Side-chain swaps in a nanobody against a DUF4258 domain-containing protein

Target sequence, possibly one domain of the protein: MAVLKKIHEFGKRNRIEFTHHARLRMYKRGISAEDIRECLLKGRIVESHPNDRPYPSYLLFLEDKYLYTVCAVAETKIYIITAYYP

Starting nanobody sequence: QVQLVESGGGLVQAGDSLRVSCAGSGFSIRFFTLGWFRQAPGKEREFVASISRSGITNYADSVRGRFTISRDNAESMMYLQMNSLKPEDTAVYYCAAADYPGDYYNSESDYGYWGQGTQVTVSS

Predicted structure:
Amino acid sequence: MAVLKKIHEFGKRNRIEFTHHARLRMYKRGISAEDIRECLLKGRIVESHPNDRPYPSYLLFLEDKYLYTVCAVAETKIYIITAYYP
Amino acid sequence: QVQLVESGGGLVQAGDSLRVSCAGSGFSIRFFTLGWFRQAPGKEREFVASISRSGITNYADSVRGRFTISRDNAESMMYLQMNSLKPEDTAVYYCAAADYPGDYYNSESDYGYWGQGTQVTVSS
């Protein structure tokens, strides 16, 4: 799966940019940047929206931490839009 | 960043219909519960309607049956169709977005993103 491989590579290379909103929500919810990186490396895609603009967007889920991550996948980096626990 | 911009407000007569719109930009709005609030002069801002990610709607009693909220995720738009307008509906209408999954968000504190508002004026 090409997009999941791309997400893994961005996670491995730390090509991750957090929106201001995402940082605030992560702080309030006790979610660390390393939790997000783990979700990018080990999580599965549970929603795929390749036609979203300005970038394709995805919902990832990391089962062992029950962590959802909403991201947008640009050409050279991945943007973290928000993250939450169920 | 999610950005929200309202449009479509104006001056109408009692009994008329009007549709206000909210454009989302920056990133996809499909992950958000979206809502409309309104504030009349000298009053506190009040809940009007919300629509969840899955399309579940909720309405304030004062507008139920007259207003319809909808969303178009592909176009990053939310709408409020306002029918049978009354002078009491005169207010600045704000769109808002909450980024936590939920179906029944009717409190201002549930929403983290807000537009700047669009004026709706209903004359008798």

Residues are numbered sequentially along each chain, with no antibody scheme. Every structure and binding outcome here comes from computation, not experiment.

The site combines target helices bearing His21, Arg25 and Arg29, strands bearing Glu47, His49, Val70, Ile81, Thr82 and Tyr84, and loop residues such as Asp52. The nanobody's CDR1 lies against the strands and Asp52, its CDR2 reaches Glu47, and its CDR3 meets the helical residues, Thr82 and Tyr84. All swaps are in the nanobody. Each mutant is built on and compared with the baseline, the best design so far.

1. Gly112 in CDR3 has no steady contact with the target. What does G112E do? Prediction: The modelled interface improves, and this mutant becomes the baseline. Glu112 lies against target Arg25 and forms a salt bridge with it, so the gain probably comes from placing a side chain within reach of that arginine. Nanobody Phe27 also picks up target Tyr55, while Asp99 sits less closely against Arg25.

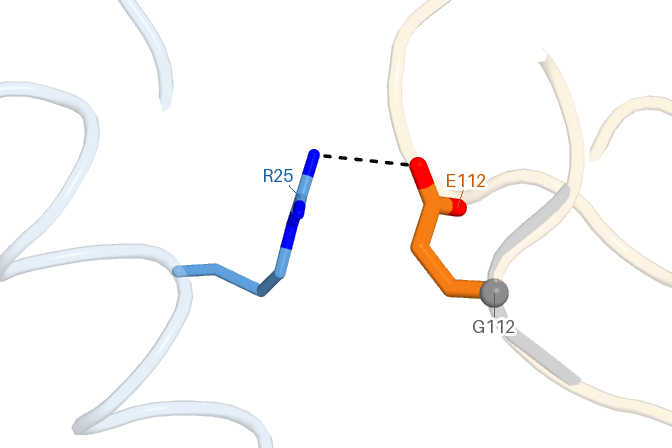
G112E beside target Arg25, with the old side chain in gray, the new one in orange and target residues in blue. Only one of the repeated predictions is pictured each time, with dashes for its possible hydrogen bonds; the text goes by what most predictions agree on, which may be fewer bonds.

2. Ser28 in CDR1 hydrogen-bonds to target Asp52. Asp99 in CDR3 forms salt bridges with target Arg25 and Arg29 and a hydrogen bond with Thr82. How do S28A and D99Q fare together? Prediction: Predicted affinity falls sharply, and the baseline stays. The model cannot place this mutant with confidence. Alanine lacks the hydroxyl and glutamine lacks the charge, so either swap could be responsible.

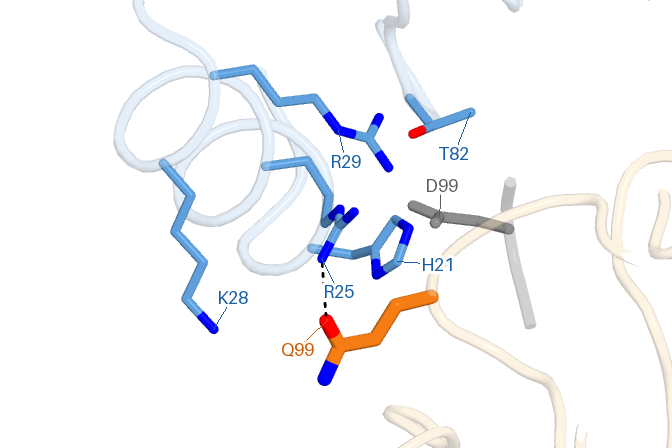
D99Q with target His21, Arg25, Lys28, Arg29 and Thr82.

3. In CDR1, Phe31 rests against target His49, Ser57, Tyr58 and Val70, and Ser28 bonds to target Asp52. What follows from S28D with F31Y? Prediction: The mutant is far less likely to bind, by the model, and no reliable pose emerges. Asp28 may repel target Asp52, or the tyrosine hydroxyl may fit poorly, but the pair does not reveal which.

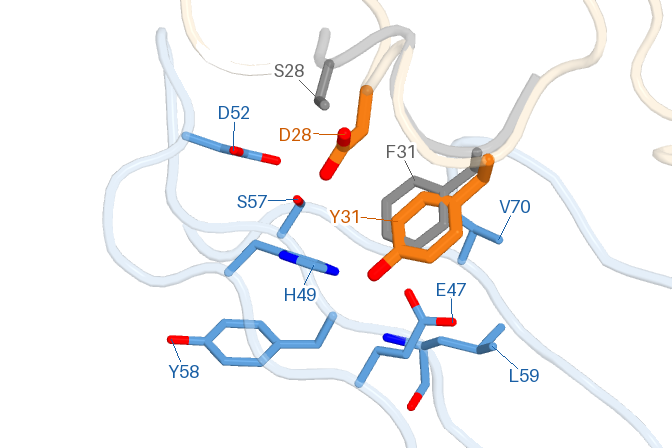
F31Y and S28D laid onto the earlier design's pose, with target residues including His49, Asp52, Ser57 and Val70.

4. In CDR3, Tyr100 touches target Tyr84 and hydrogen-bonds to the backbone of Tyr85 and Pro86, while Glu112 pairs with target Arg25. What happens with Y100P and E112H? Prediction: Predicted binding is stronger, and both swaps enter the baseline. Pro100 nestles against target Thr82 and Tyr84, and its backbone hydrogen-bonds to Arg29. His112 contacts target His21 and Arg25, hydrogen-bonding to the latter, and nanobody Asp99 draws closer to both. A stiffer, better-seated loop may explain the gain, though this mutant cannot divide the credit.

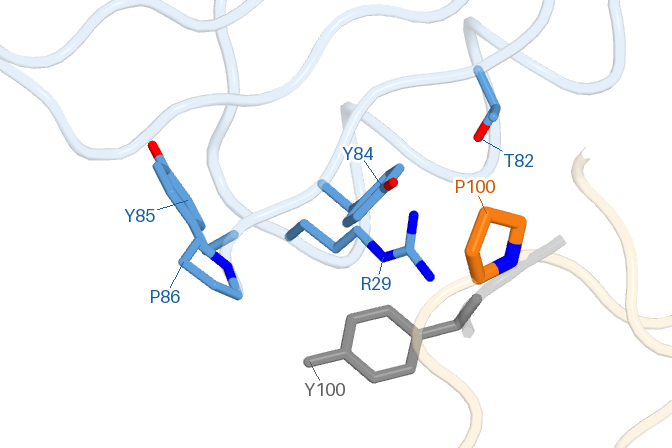
Y100P with target Arg29, Thr82, Tyr84, Tyr85 and Pro86.

5. Phe31 sits against target His49, Ser57 and Val70, and Pro101 in CDR3 against target Tyr84. What is the effect of F31W plus P101L? Prediction: The modelled interface deteriorates severely, so neither swap is kept. Trp31 spreads onto target Glu47, Tyr58 and Leu59 and hydrogen-bonds to Ser57, while Leu101 adds Arg29. However, nanobody Pro100 loses target Arg29 and Thr82, and His112 loosens against Arg25. The extra bulk may unseat CDR3.

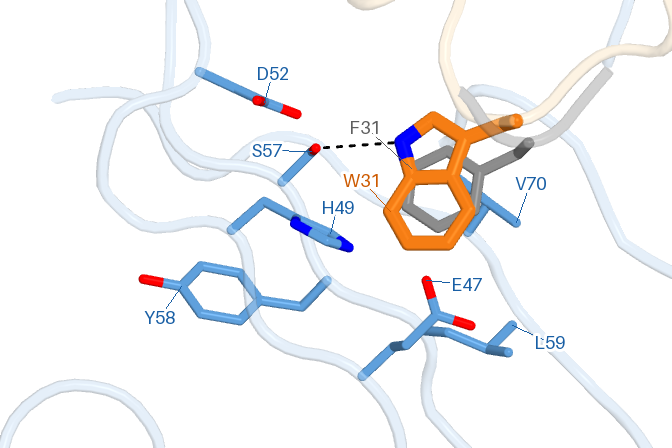
F31W among target residues including Glu47, His49, Ser57, Tyr58, Leu59 and Val70.

6. Pro101 leans on target Tyr84. How does P101V fare alone? Prediction: Predicted affinity decreases, and proline stays. Val101 still touches Tyr84, but nanobody Asp99 loses its salt bridge to target Arg25 and Pro100 loses its backbone bond to Arg29. Proline restricts the backbone, and here it probably holds its neighbors in position.

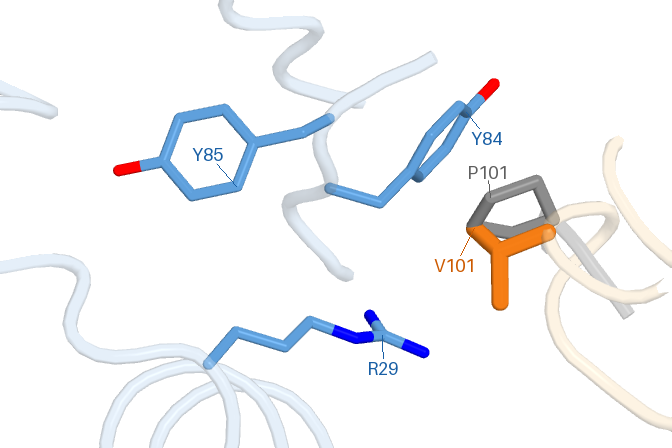
P101V with target Arg29, Tyr84 and Tyr85.

7. Ser107 in CDR3 makes no lasting target contact, and Pro101 touches target Tyr84. What if S107D accompanies P101V? Prediction: Predicted binding is much weaker than the baseline's. Val101 keeps Tyr84 and Asp107 gains no partner. Nanobody Asp99 eases away from target His21 and Arg25, and Phe27 leaves Thr19. The drop exceeds that of P101V alone, suggesting a cost from Asp107 that no direct contact explains.

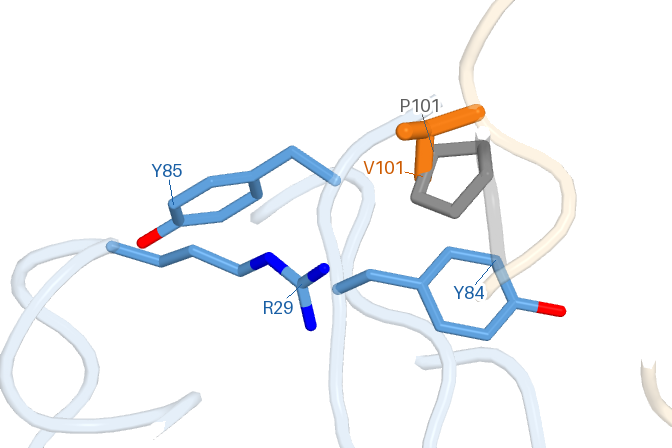
P101V, from the double mutant, with target Arg29, Tyr84 and Tyr85.

8. Ser28 bonds to target Asp52, and Asp99 engages target His21, Arg25, Arg29 and Thr82. Where do S28D and D99G lead? Prediction: By the model, this mutant is much less likely to bind, and its placement is uncertain. Glycine removes the carboxylate from the arginines, while Asp28 would put like charges together at target Asp52. Either could be costly, and both swaps are dropped.

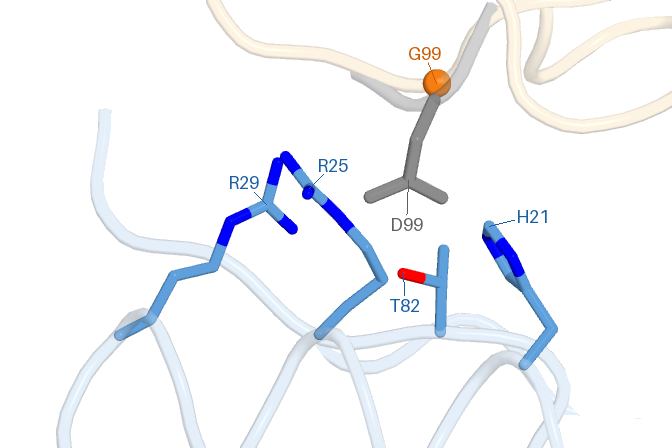
D99G laid onto the earlier design's pose, with target His21, Arg25, Arg29 and Thr82.

9. Gly102 in CDR3 has no stable partner on the target. What does G102E do? Prediction: Predicted affinity is about the same, and the baseline keeps glycine. Glu102 finds no partner either, which probably explains why the added charge matters so little.

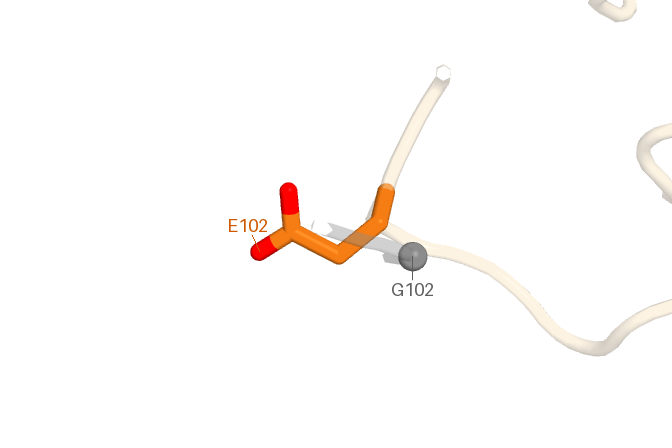
G102E, with no target residue close enough to be drawn.

10. Tyr113 in CDR3 lies against target His21. What comes of Y113T? Prediction: The modelled interface deteriorates, and tyrosine is retained. Thr113 makes no steady contact, nanobody Pro100 slips off target Thr82, and His112 loosens against Arg25. The broad aromatic ring seems both to cover His21 and to support the rest of the loop.

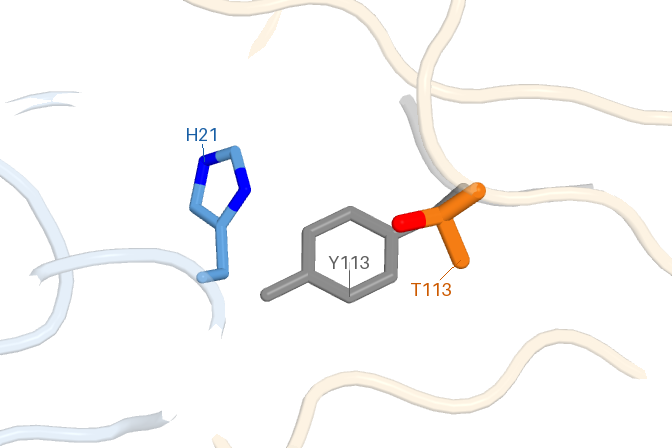
Y113T with target His21.

11. Asp99 hydrogen-bonds to target His21 and Thr82 and forms salt bridges with Arg25 and Arg29. How does D99T compare? Prediction: Predicted affinity falls steeply, leaving the baseline unchanged. Thr99 holds only a hydrogen bond to Arg25, and a new salt bridge from nanobody Glu75 to target Arg53 does not compensate. This lone swap shows that Asp99 matters in the model, most likely because its carboxylate suits this positively charged, polar patch.

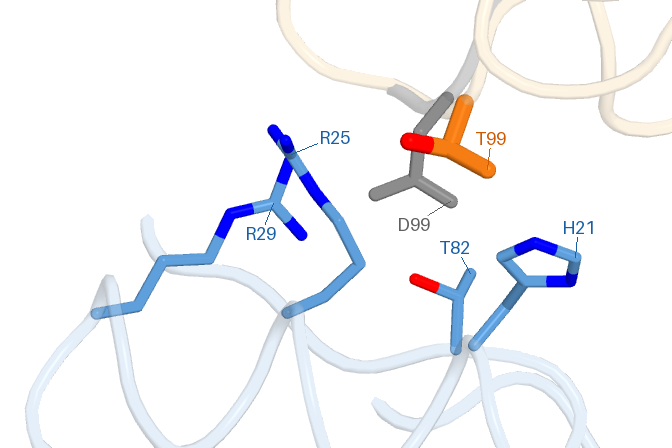
D99T with target His21, Arg25, Arg29 and Thr82.

12. Pro100 contacts target Arg29, Thr82 and Tyr84, and Tyr113 contacts target His21. What results from P100R with Y113Q? Prediction: The mutant is less likely to bind, by the model, and is set aside. Arg100 keeps Tyr84 and bonds to the backbone of target Tyr85 and Pro86, but gives up Arg29 and Thr82. Gln113 hydrogen-bonds to His21, which nanobody His112 no longer touches. The new bonds apparently do not repay the loss of the rings.

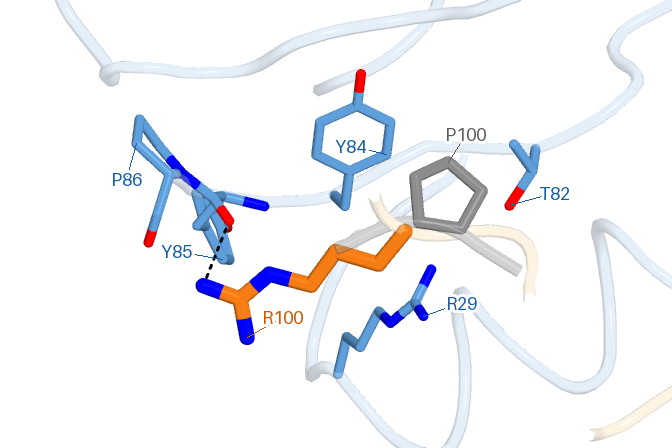
P100R with target Arg29, Thr82, Tyr84, Tyr85 and Pro86.

13. Phe32 in CDR1 rests on target Ile81, and Pro100 on target Thr82 and Tyr84, with a backbone bond to Arg29. What do F32M and P100A do? Prediction: Predicted binding is far weaker, and the baseline stands. Met32 only grazes Ile81, Ala100 only brushes Arg29, and nanobody Phe27 loses target Tyr55. Each swap trades away a rigid nonpolar ring, so both may contribute.

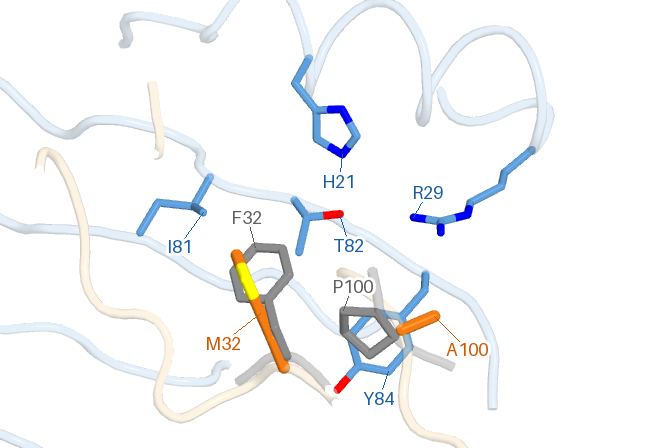
P100A and F32M with target His21, Arg29, Ile81, Thr82 and Tyr84.

14. Pro101 meets target Tyr84, and Tyr113 meets target His21. How do P101T and Y113V fare? Prediction: Predicted affinity decreases, and neither swap carries forward. Both new residues keep those partners, and the nanobody's N-terminus gains target Thr19 and His20. Yet nanobody Phe27 loses target Thr19, Tyr55 and Ala72, suggesting that changes in CDR3 can shift how CDR1 sits.

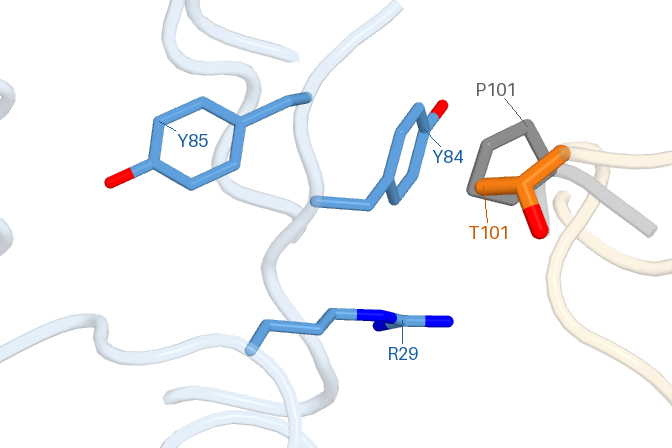
P101T with target Arg29, Tyr84 and Tyr85.

15. Pro100 touches target Thr82 and Tyr84 and bonds through its backbone to Arg29. What happens when P100Y restores the starting residue? Prediction: The modelled interface deteriorates greatly, so proline remains. Tyr100 keeps Tyr84 and bonds to the backbone of target Pro86, but Arg29 and Thr82 are lost, and nanobody Phe32 leaves target Ile81. This isolates proline's value when His112 is present, which probably lies in the loop shape it imposes.

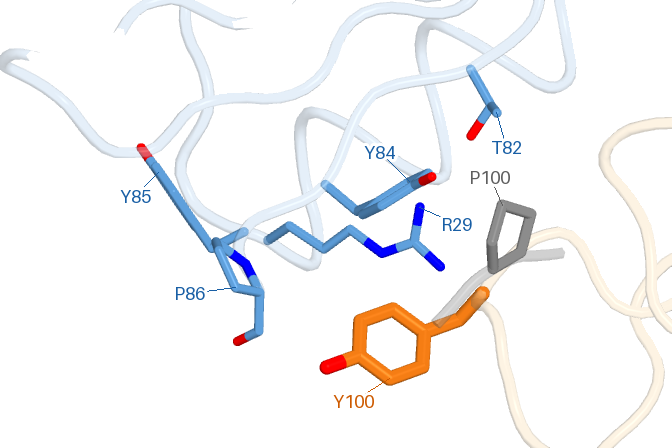
P100Y with target Arg29, Thr82, Tyr84, Tyr85 and Pro86.

16. Asp99 engages target His21, Arg25, Arg29 and Thr82, while Tyr113 lies on His21. What follows from D99E with Y113K? Prediction: Predicted affinity falls a long way, and the baseline holds. Glu99 reproduces the aspartate's contacts and Lys113 still touches His21, but nanobody Phe27 loses target Thr19, Tyr55 and Ala72. The longer acid may displace the nanobody, or lysine may suit the positive patch poorly; the contacts do not settle it.

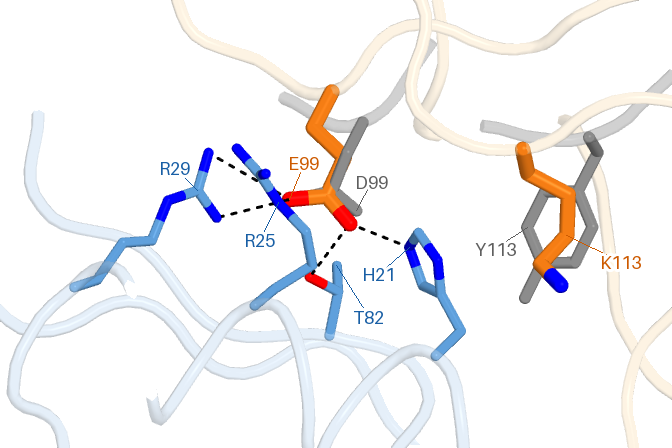
D99E and Y113K with target His21, Arg25, Arg29 and Thr82.

17. Gly26 in CDR1 just skims target Pro54, and nanobody Arg53 in CDR2 forms a salt bridge with target Glu47. What do G26Y and R53H do? Prediction: Predicted binding is weaker, and both swaps are discarded. Tyr26 makes only glancing contact with target Pro54 and Tyr55, His53 hardly reaches Glu47, and nanobody Phe31 shifts from target Ser57 toward Glu47. Histidine is shorter than arginine and mostly uncharged, so the lost salt bridge is a plausible cause, though it is not isolated.

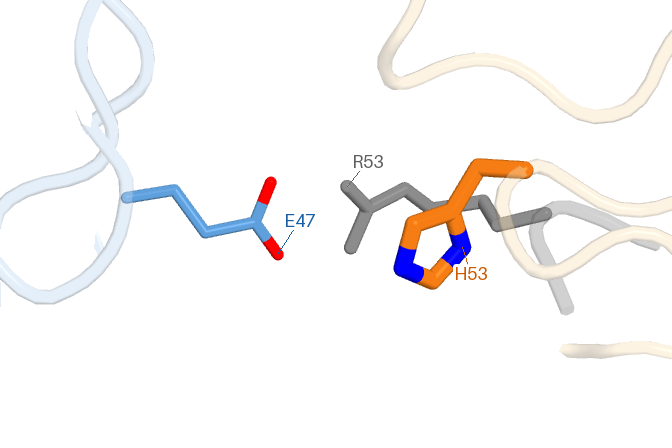
R53H with target Glu47.

The best design overall is mutant 4, which differs from the start by Y100P and G112H, the latter reached by way of glutamate. Its predicted binding is far stronger than the starting design's, and its interface is modelled with confidence.

Final nanobody sequence: QVQLVESGGGLVQAGDSLRVSCAGSGFSIRFFTLGWFRQAPGKEREFVASISRSGITNYADSVRGRFTISRDNAESMMYLQMNSLKPEDTAVYYCAAADPPGDYYNSESDYHYWGQGTQVTVSS

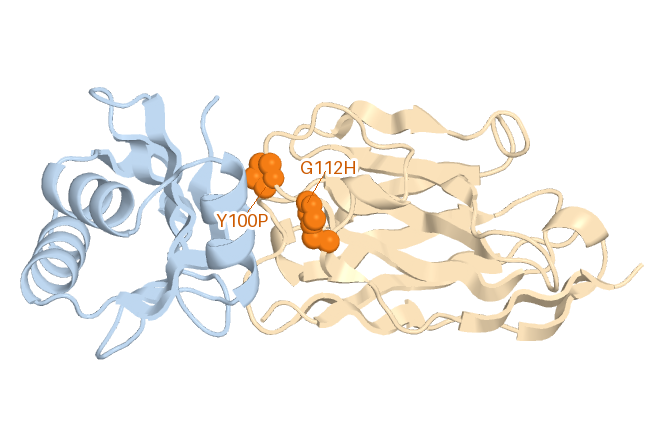
The whole final complex, with the target in pale blue, the nanobody in pale orange and the side chains that differ from the start as orange spheres.

Against this target, the predictions most clearly favor a particular CDR3. Nanobody Asp99 supplies a short acidic side chain for target His21, Arg25, Arg29 and Thr82, and Pro100 and Pro101 provide a rigid stretch against target Tyr84. Tyr113 sets an aromatic ring on target His21. Single swaps support each of these choices. Position 112 benefits from a polar side chain that reaches target Arg25, although histidine is never compared with glutamate in isolation.

Elsewhere the evidence is less direct, because residues change only in pairs or not at all. The favored design keeps nanobody Phe27, Phe31 and Phe32 against the target strands, Ser28 and Arg30 at target Asp52, and nanobody Arg53 opposite target Glu47. The predictions argue against removing the charge at nanobody position 99, replacing either proline or trading away the ring at 113. More tentatively, they disfavor an acid at 28 or 107 and a larger ring at 31, and they give no reason to add contacts at one spot if the loops lose their seating at another.